User: How can a nanobody grip a surface where aromatic rings lie among charged side chains, burying the greasy parts without stranding a charge? The site is on a cyclophilin-like domain-containing protein from Campylobacter.

Target: MRKILAIFMLFAGLNLAAEEKMQNLKIVLKSSNGEATAILDDTAAARSFAAQLPLTLNLEDYGGHEKVAKLPKPLDTRGAPSGSDGKKGEISYFAPWNNFVIYYGYQPYYEGIVRLGVIEGDVSSVVKDGQIKIELVK

Starting nanobody: QVQLVESGGGLVQAGDSLRLSCAASGRTFKYADLGWFRQAPGKERERVASINFYGNSTDYADSVKGRFTISRDNAKRTLYLQMNTLKPEDTAVYYCAATLGRWDTYWGQGTQVTVSS

The two are predicted to dock like this:
């Protein structure tokens, strides 16, 4: 009796977390090497990024651990911390230069980094210099 | 905006050392990729050394590897070039450069380095 109730409470907690995660916006990134999906954070910056989609950007390498491209318009960074680290698989915004960023390696904390979301699974299909198309998933 | 001012150039003998400094204005220095370039009379400007804004990646022209060292001090907003074992072919005007947002490059006025044999 007690163990079954504890299992239900645990599953109910997991279901609530899953529902909140499923409410986040999902995007697809398309390169000449293939596609990847990402889940956007529930933040002002991520919502303002989504509001600019669809986008076609030209990725370039920076520092051997990230791909970057300038956005057409600045993002709304209200409520964001002053900086962040960058982890492999994260997509971020570098506010000082208005850059969209894909991390394929680790970036220690730096002022001006604002996380937007996380790529699901392998990043290799979108870690490439050149054109990338970014769209909301319906 | 970034304004850049080089100093530390001069006339020296072959084998001597010099340290160039580049003082920057503005709060955006810590976000700039930095480099030293040089131009000898009748030649095109060439990259000597570069350092990314993280400070974790440097690169050097083959002609200066092992002799020159680039470094940056974000707190002092200063870029340095330590030039050891100078040769007459190092004679040039040396320019500090800052690249902001990967597309906007700002240049200093240059400092003359002359190495006599």
């Amino acid at each position: 009796m007690r163990k079954i109730l504890a299992i239900f409470m645990l599953f109910a907690g997991l279901n609530l977390a899953a529902e909140e995660k499923m409410q986040n916006l999902k995007i697809v990134l398309k390169s000449s090497n293939g596609e990847a999906t990402a889940i956007l954070d529930d933040t002002a910056a991520a919502r303002s990024f989504a509001a600019q989609l669809p986008l076609t950007l030209n990725l370039e390498d920076y520092g051997g651990h990230e791909k970057v491209a300038k956005l057409p318009k600045p993002l709304d960074t209200r409520g964001a911390p002053s900086g962040s680290d960058g982890k492999k698989g994260e997509i971020s915004y570098f506010a000082p230069w208005n850059n969209f960023v894909i991390y394929y390696g680790y970036q220690p904390y730096y002022e001006g980094i604002v996380r937007l979301g996380v790529i699901e699974g392998d990043v290799s299909s979108v870690v490439k210099d050149g054109q990338i198309k970014i769209e909301l998933v319906k | 905006q970034v304004q850049l001012v080089e100093s530390g150039g001069g006339l020296v003998q072959a084998g001597d050392s010099l340290r160039l400094s580049c003082a920057a204005s503005g709060r955006t220095f810590k976000y700039a990729d930095l480099g030293w370039f040089r131009q000898a009379p009748g030649k095109e400007r060439e990259r000597v050394a570069s350092i990314n804004f993280y400070g974790n990646s440097t690169d050097y022209a083959d002609s200066v590897k092992g002799r020159f060292t680039i470094s940056r001090d974000n707190a002092k907003r200063t870029l340095y070039l330590q030039m050891n074992t100078l040769k007459p072919e190092d004679t040039a005007v040396y320019y500090c450069a800052a690249t902001l947002g990967r597309w906007d490059t700002y240049w200093g006025q240059g400092t003359q380095v002359t190495v006599s044999s």

Model: Initially, binder Y31 in CDR1 and F53 and Y54 in CDR2 cover a patch including target Y62, F94 and Y110, while CDR3 reaches target E60 and K70. Numbering is sequential along each chain, not by antibody convention. All structures and outcomes here are computed, not measured.

User: Each replacement is in the binder, and each design is compared with the running best. Is A32→Y/L100→F predicted to bind tighter, looser or the same?

Model: Much tighter, so it becomes the running best. In CDR3, L100 only grazes target W97, whereas F100 rests against both P96 and W97. Position 32 in CDR1 makes no steady contact either way. A flat ring plausibly suits proline and tryptophan, though the replacements share the credit.

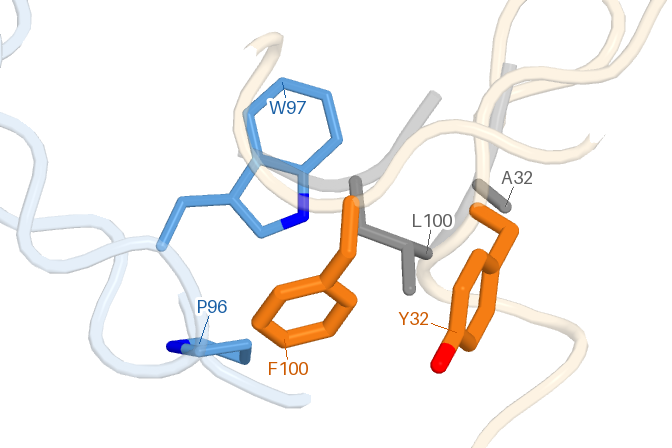
A32→Y/L100→F near target P96 and W97, with old side chains gray, new ones orange and target residues blue. The close-ups each come from a single predicted structure, whose polar contacts are dashed; the text goes by what most predictions agree on, which may be fewer bonds.

User: Does F53→Q/Y54→N reduce the predicted hold?

Model: Yes, greatly, and no reliable binding arrangement emerges. The original CDR2 rings together cover target Y62, F94, W97, Y110 and their neighbours. Smaller polar amides probably cannot replace that hydrophobic surface.

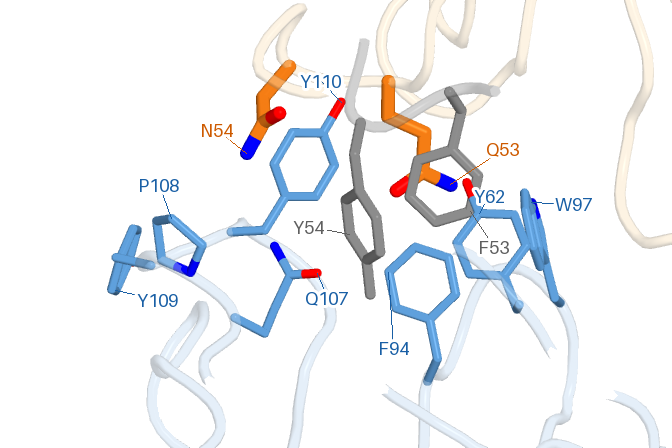
F53→Q/Y54→N near target Y62, F94, W97 and Y110.

User: Summarise the expected consequence of D33→W.

Model: Greatly reduced binding, with the complex too uncertain to interpret. D33 in CDR1 hydrogen-bonds to target Y62 and lies against it and W97. Tryptophan lacks the carboxylate and may be too bulky here.

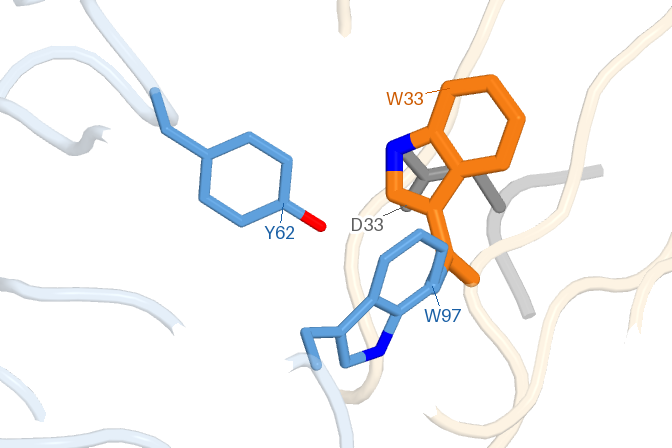
D33→W near target Y62 and W97.

User: What is the predicted verdict on D33→N/G101→D?

Model: Much looser, with no trustworthy placement of the binder. Asparagine keeps the size of D33 but may partner target Y62 less well. Alternatively, a charge replacing CDR3's G101, which skims target W97, may be costly.

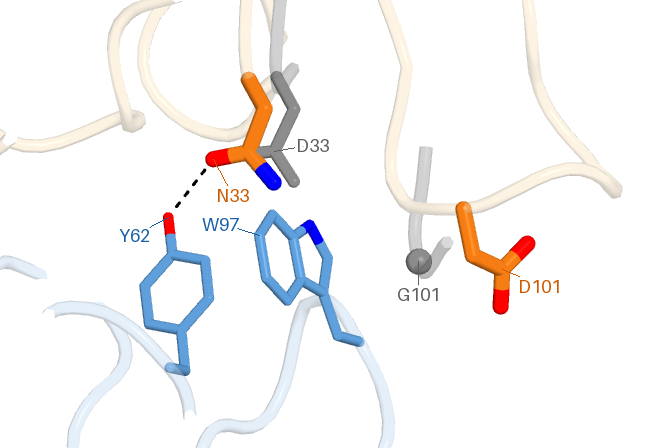
D33→N/G101→D near target Y62 and W97.

User: Does Y31→W/G101→M weaken the modelled hold?

Model: Yes. Binder Y31 touches target F94, P96 and Y110; W31 keeps P96 and reaches E111 but gives up both aromatics. M101 makes only glancing contacts, and binder F100 loses target P96. The added bulk may disturb the fit.

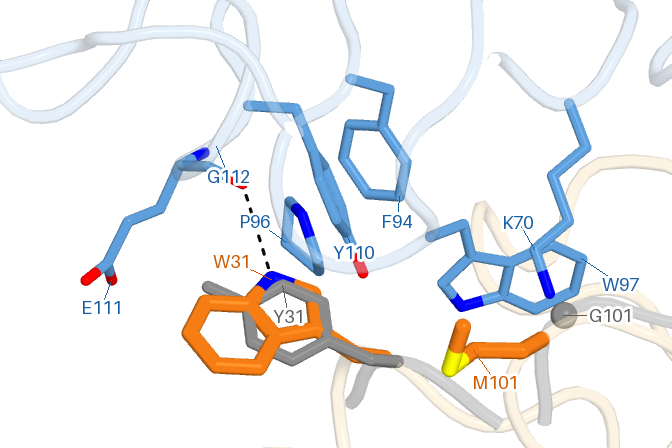
Y31→W/G101→M near target F94, P96, W97, Y110 and E111.

User: What is F53→I expected to do to binding?

Model: Enhance it greatly, making this the running best. Like phenylalanine, I53 nestles among target Y62, F94, W97 and Y110, with backbone hydrogen bonds to both tyrosines. Binder Y31 gains contact with target E111, while binder D33 loses W97. A compact, branched side chain may fit better, but the contacts hardly explain so large a gain.

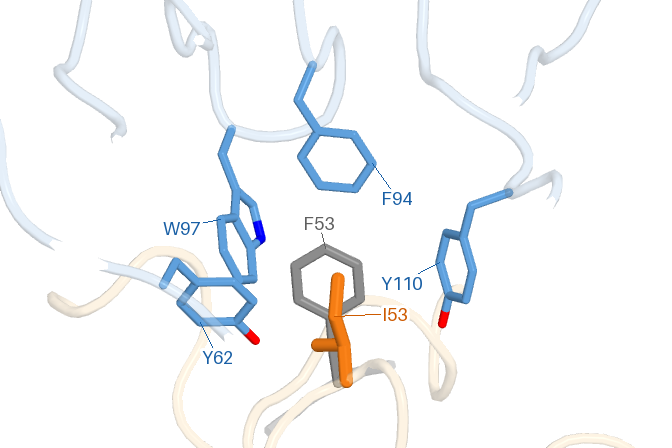
F53→I among target Y62, F94, W97 and Y110.

User: Is Y31→M/N56→H predicted tighter, looser or the same?

Model: Looser. M31 loses the contact with target Y110 and the hydrogen bond to the E111 backbone. In CDR2, N56 hydrogen-bonds to target H65 and the G63 backbone, whereas H56 merely brushes H65 and Q107. Either loss could matter.

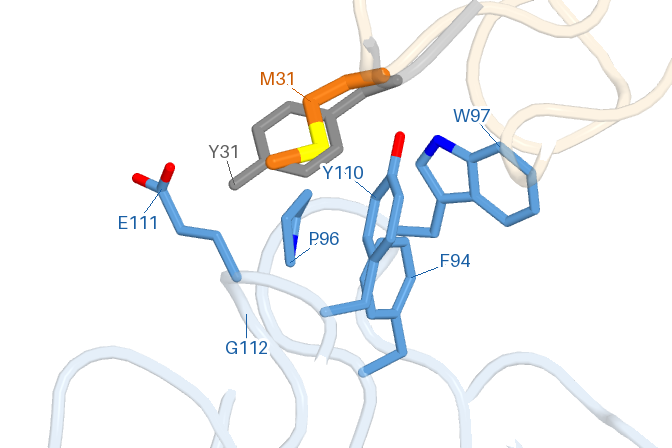
Y31→M near target F94, P96, Y110 and E111.

User: Does I53→L/Y54→F reduce the predicted hold?

Model: No, it is about the same, and the running best stands. L53 retains isoleucine's contacts. F54 loses target H65 and E66, including the hydrogen bond to E66, but stays against Y62, Q107 and Y110 and adds F94. Binder N56 also gains a hydrogen bond to target Q107. The hydroxyl seems dispensable in this combination.

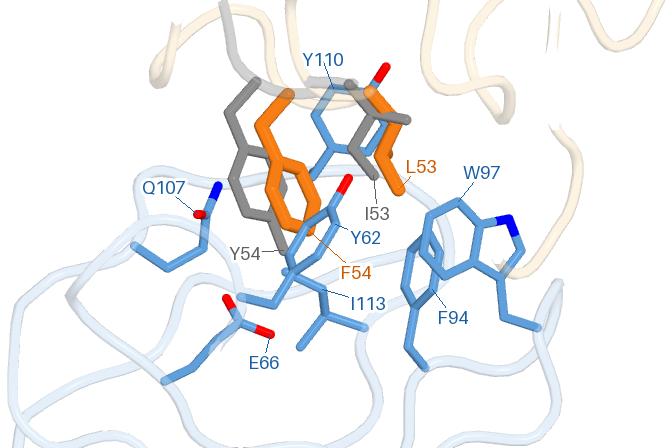
I53→L/Y54→F near target Y62, E66, F94 and Y110.

User: Summarise the modelled effect of N56→S/W103→E.

Model: Enhanced binding, and a new running best. W103 in CDR3 leans against target K70, while E103 forms a salt bridge with it. S56 gives up asparagine's hydrogen bonds and scarcely reaches target H65. The charge pair is the likelier cause, though it is not isolated.

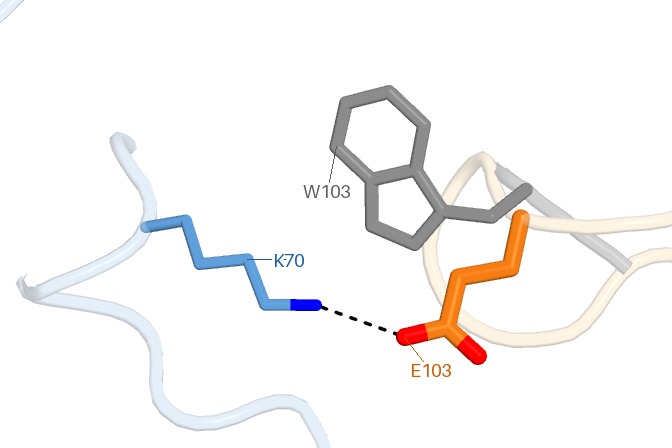
W103→E beside target K70.

User: Your predicted verdict on Y54→I/G101→V?

Model: Much looser. Binder Y54 spans target Y62, H65, E66, Q107 and Y110; I54 keeps only Y110. V101 meets target W97, but CDR3's contacts shift: F100 leaves target P96, and despite new contacts for R102, both it and E103 lose their salt bridges, to target E60 and K70 respectively. Both loops may contribute.

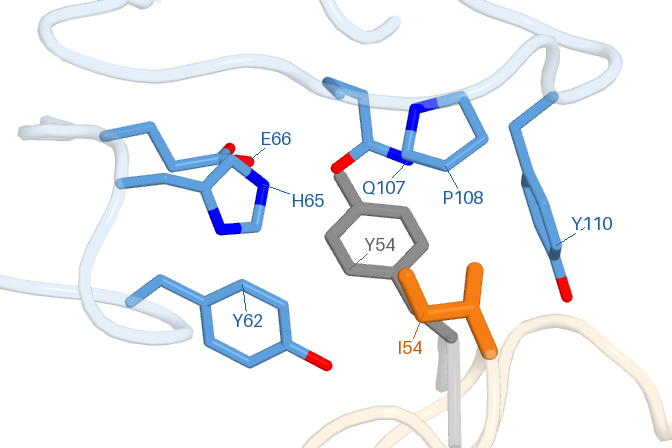
Y54→I near target Y62, H65, E66, Q107 and Y110.

User: Does I53→M/F100→L loosen the computed hold?

Model: Yes. M53 keeps the same partners, but L100 holds target W97 without P96. Binder Y31 also stops resting on target E111, and framework N74 loses its hydrogen bond to target Y110. This fits a preference for a ring at 100, although methionine may share the blame.

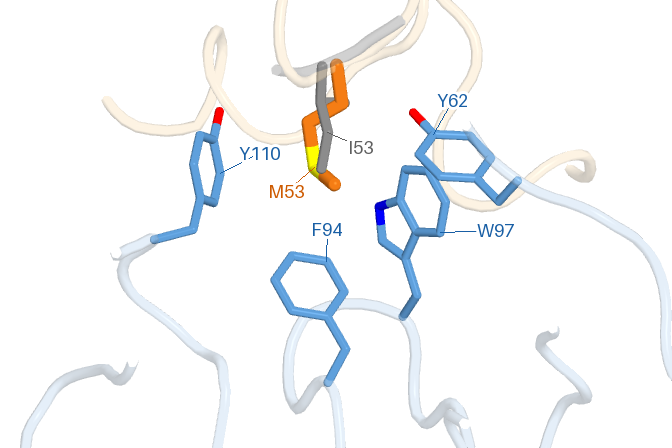
I53→M among target Y62, F94, W97 and Y110.

User: What is the expected consequence of K30→R/E103→D?

Model: Essentially unaltered binding, so neither is kept. R30 in CDR1 lies less closely against target E111 but retains the salt bridge, plus the backbone hydrogen bond to target Y110. D103 still pairs with target K70. Charge appears to matter more than exact shape here.

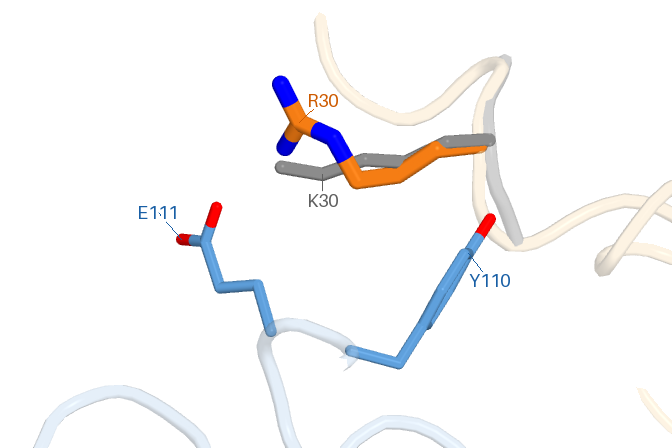
K30→R beside target Y110 and E111.

User: Tighter, looser or the same for Y54→I/F100→L, as predicted?

Model: Much looser. I54 again reaches only target Y110, and L100 lets go of target P96. The drop exceeds that of the other design that restores L100, suggesting that isoleucine cannot cover the broad surface under the ring at 54.

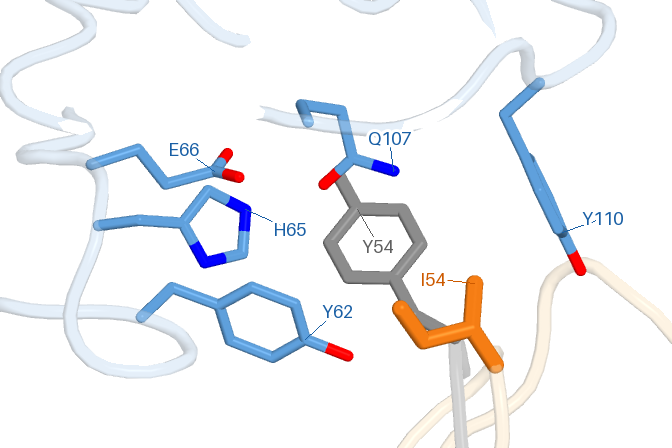
Y54→I near target Y62, H65, E66, Q107 and Y110.

User: Does Y31→N reduce the modelled hold?

Model: Yes. N31 keeps target P96 and the backbone hydrogen bond to W97, but loses F94, Y110 and E111. Binder N74 also loses its bond to target Y110. This lone replacement shows that tyrosine's side chain contributes, probably by bridging the target's rings.

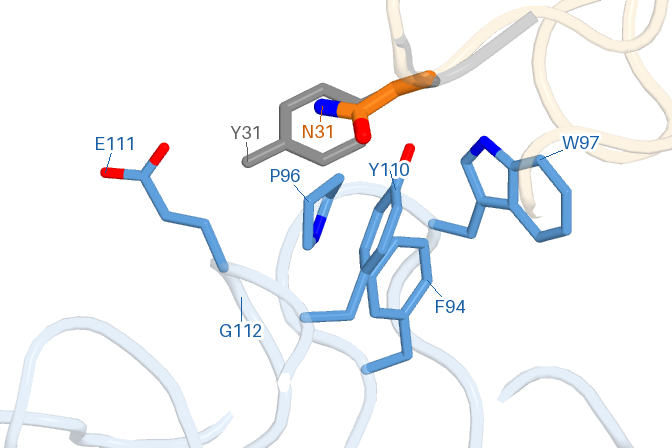
Y31→N near target F94, P96, W97, Y110 and E111.

User: Summarise the predicted result of Y31→F/R102→N.

Model: Roughly unaltered binding, leaving the running best in place. F31 keeps tyrosine's ring contacts and drops only the hydrogen bond to the target's E111 backbone. In CDR3, N102 forfeits arginine's salt bridge to target E60 and hydrogen bond to the D61 backbone. Those polar links look expendable, unless the replacements offset each other.

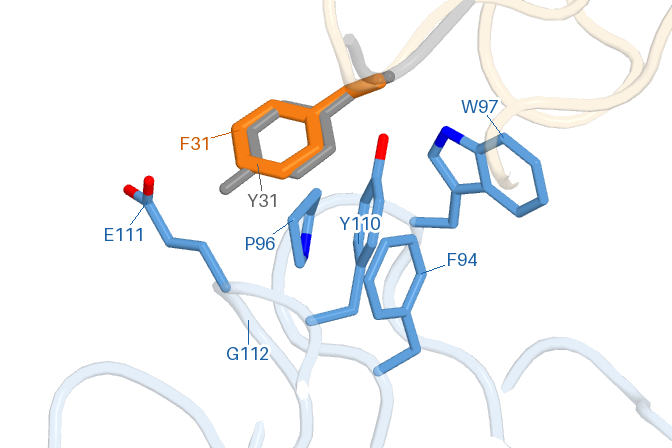
Y31→F near target F94, P96, W97, Y110 and E111.

User: Which design is best overall, and what does this target want?

Model: The best carries A32→Y/F53→I/N56→S/L100→F/W103→E. It is predicted to bind far better than the start, with a confidently modelled interface.

Final nanobody: QVQLVESGGGLVQAGDSLRLSCAASGRTFKYYDLGWFRQAPGKERERVASINIYGSSTDYADSVKGRFTISRDNAKRTLYLQMNTLKPEDTAVYYCAATFGREDTYWGQGTQVTVSS

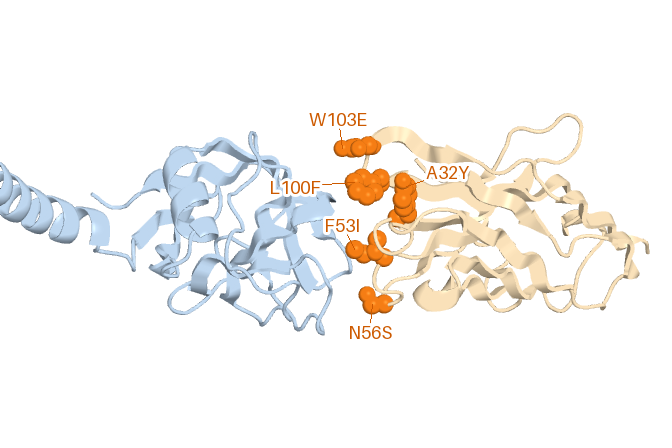
The whole final complex, with the target pale blue, the binder pale orange and side chains that differ from the start as orange spheres.

The predictions favor hydrophobic coverage of target Y62, F94, P96, W97 and Y110. That means a tyrosine or phenylalanine ring at binder positions 31 and 54, phenylalanine at 100, and a branched aliphatic side chain at 53, where isoleucine has the clearest support.

Around this core, they favor keeping binder D33 against target Y62, a positive charge at 30 for target E111, and an acid at 103 for target K70. Binder R102 and the hydrogen bonds of N56 appear less important.

They disfavor small polar residues at 31, 53 and 54, isoleucine at 54, and tryptophan at 33. Tryptophan or methionine at 31 and anything larger than glycine at 101 also look risky, though those appear only alongside other replacements.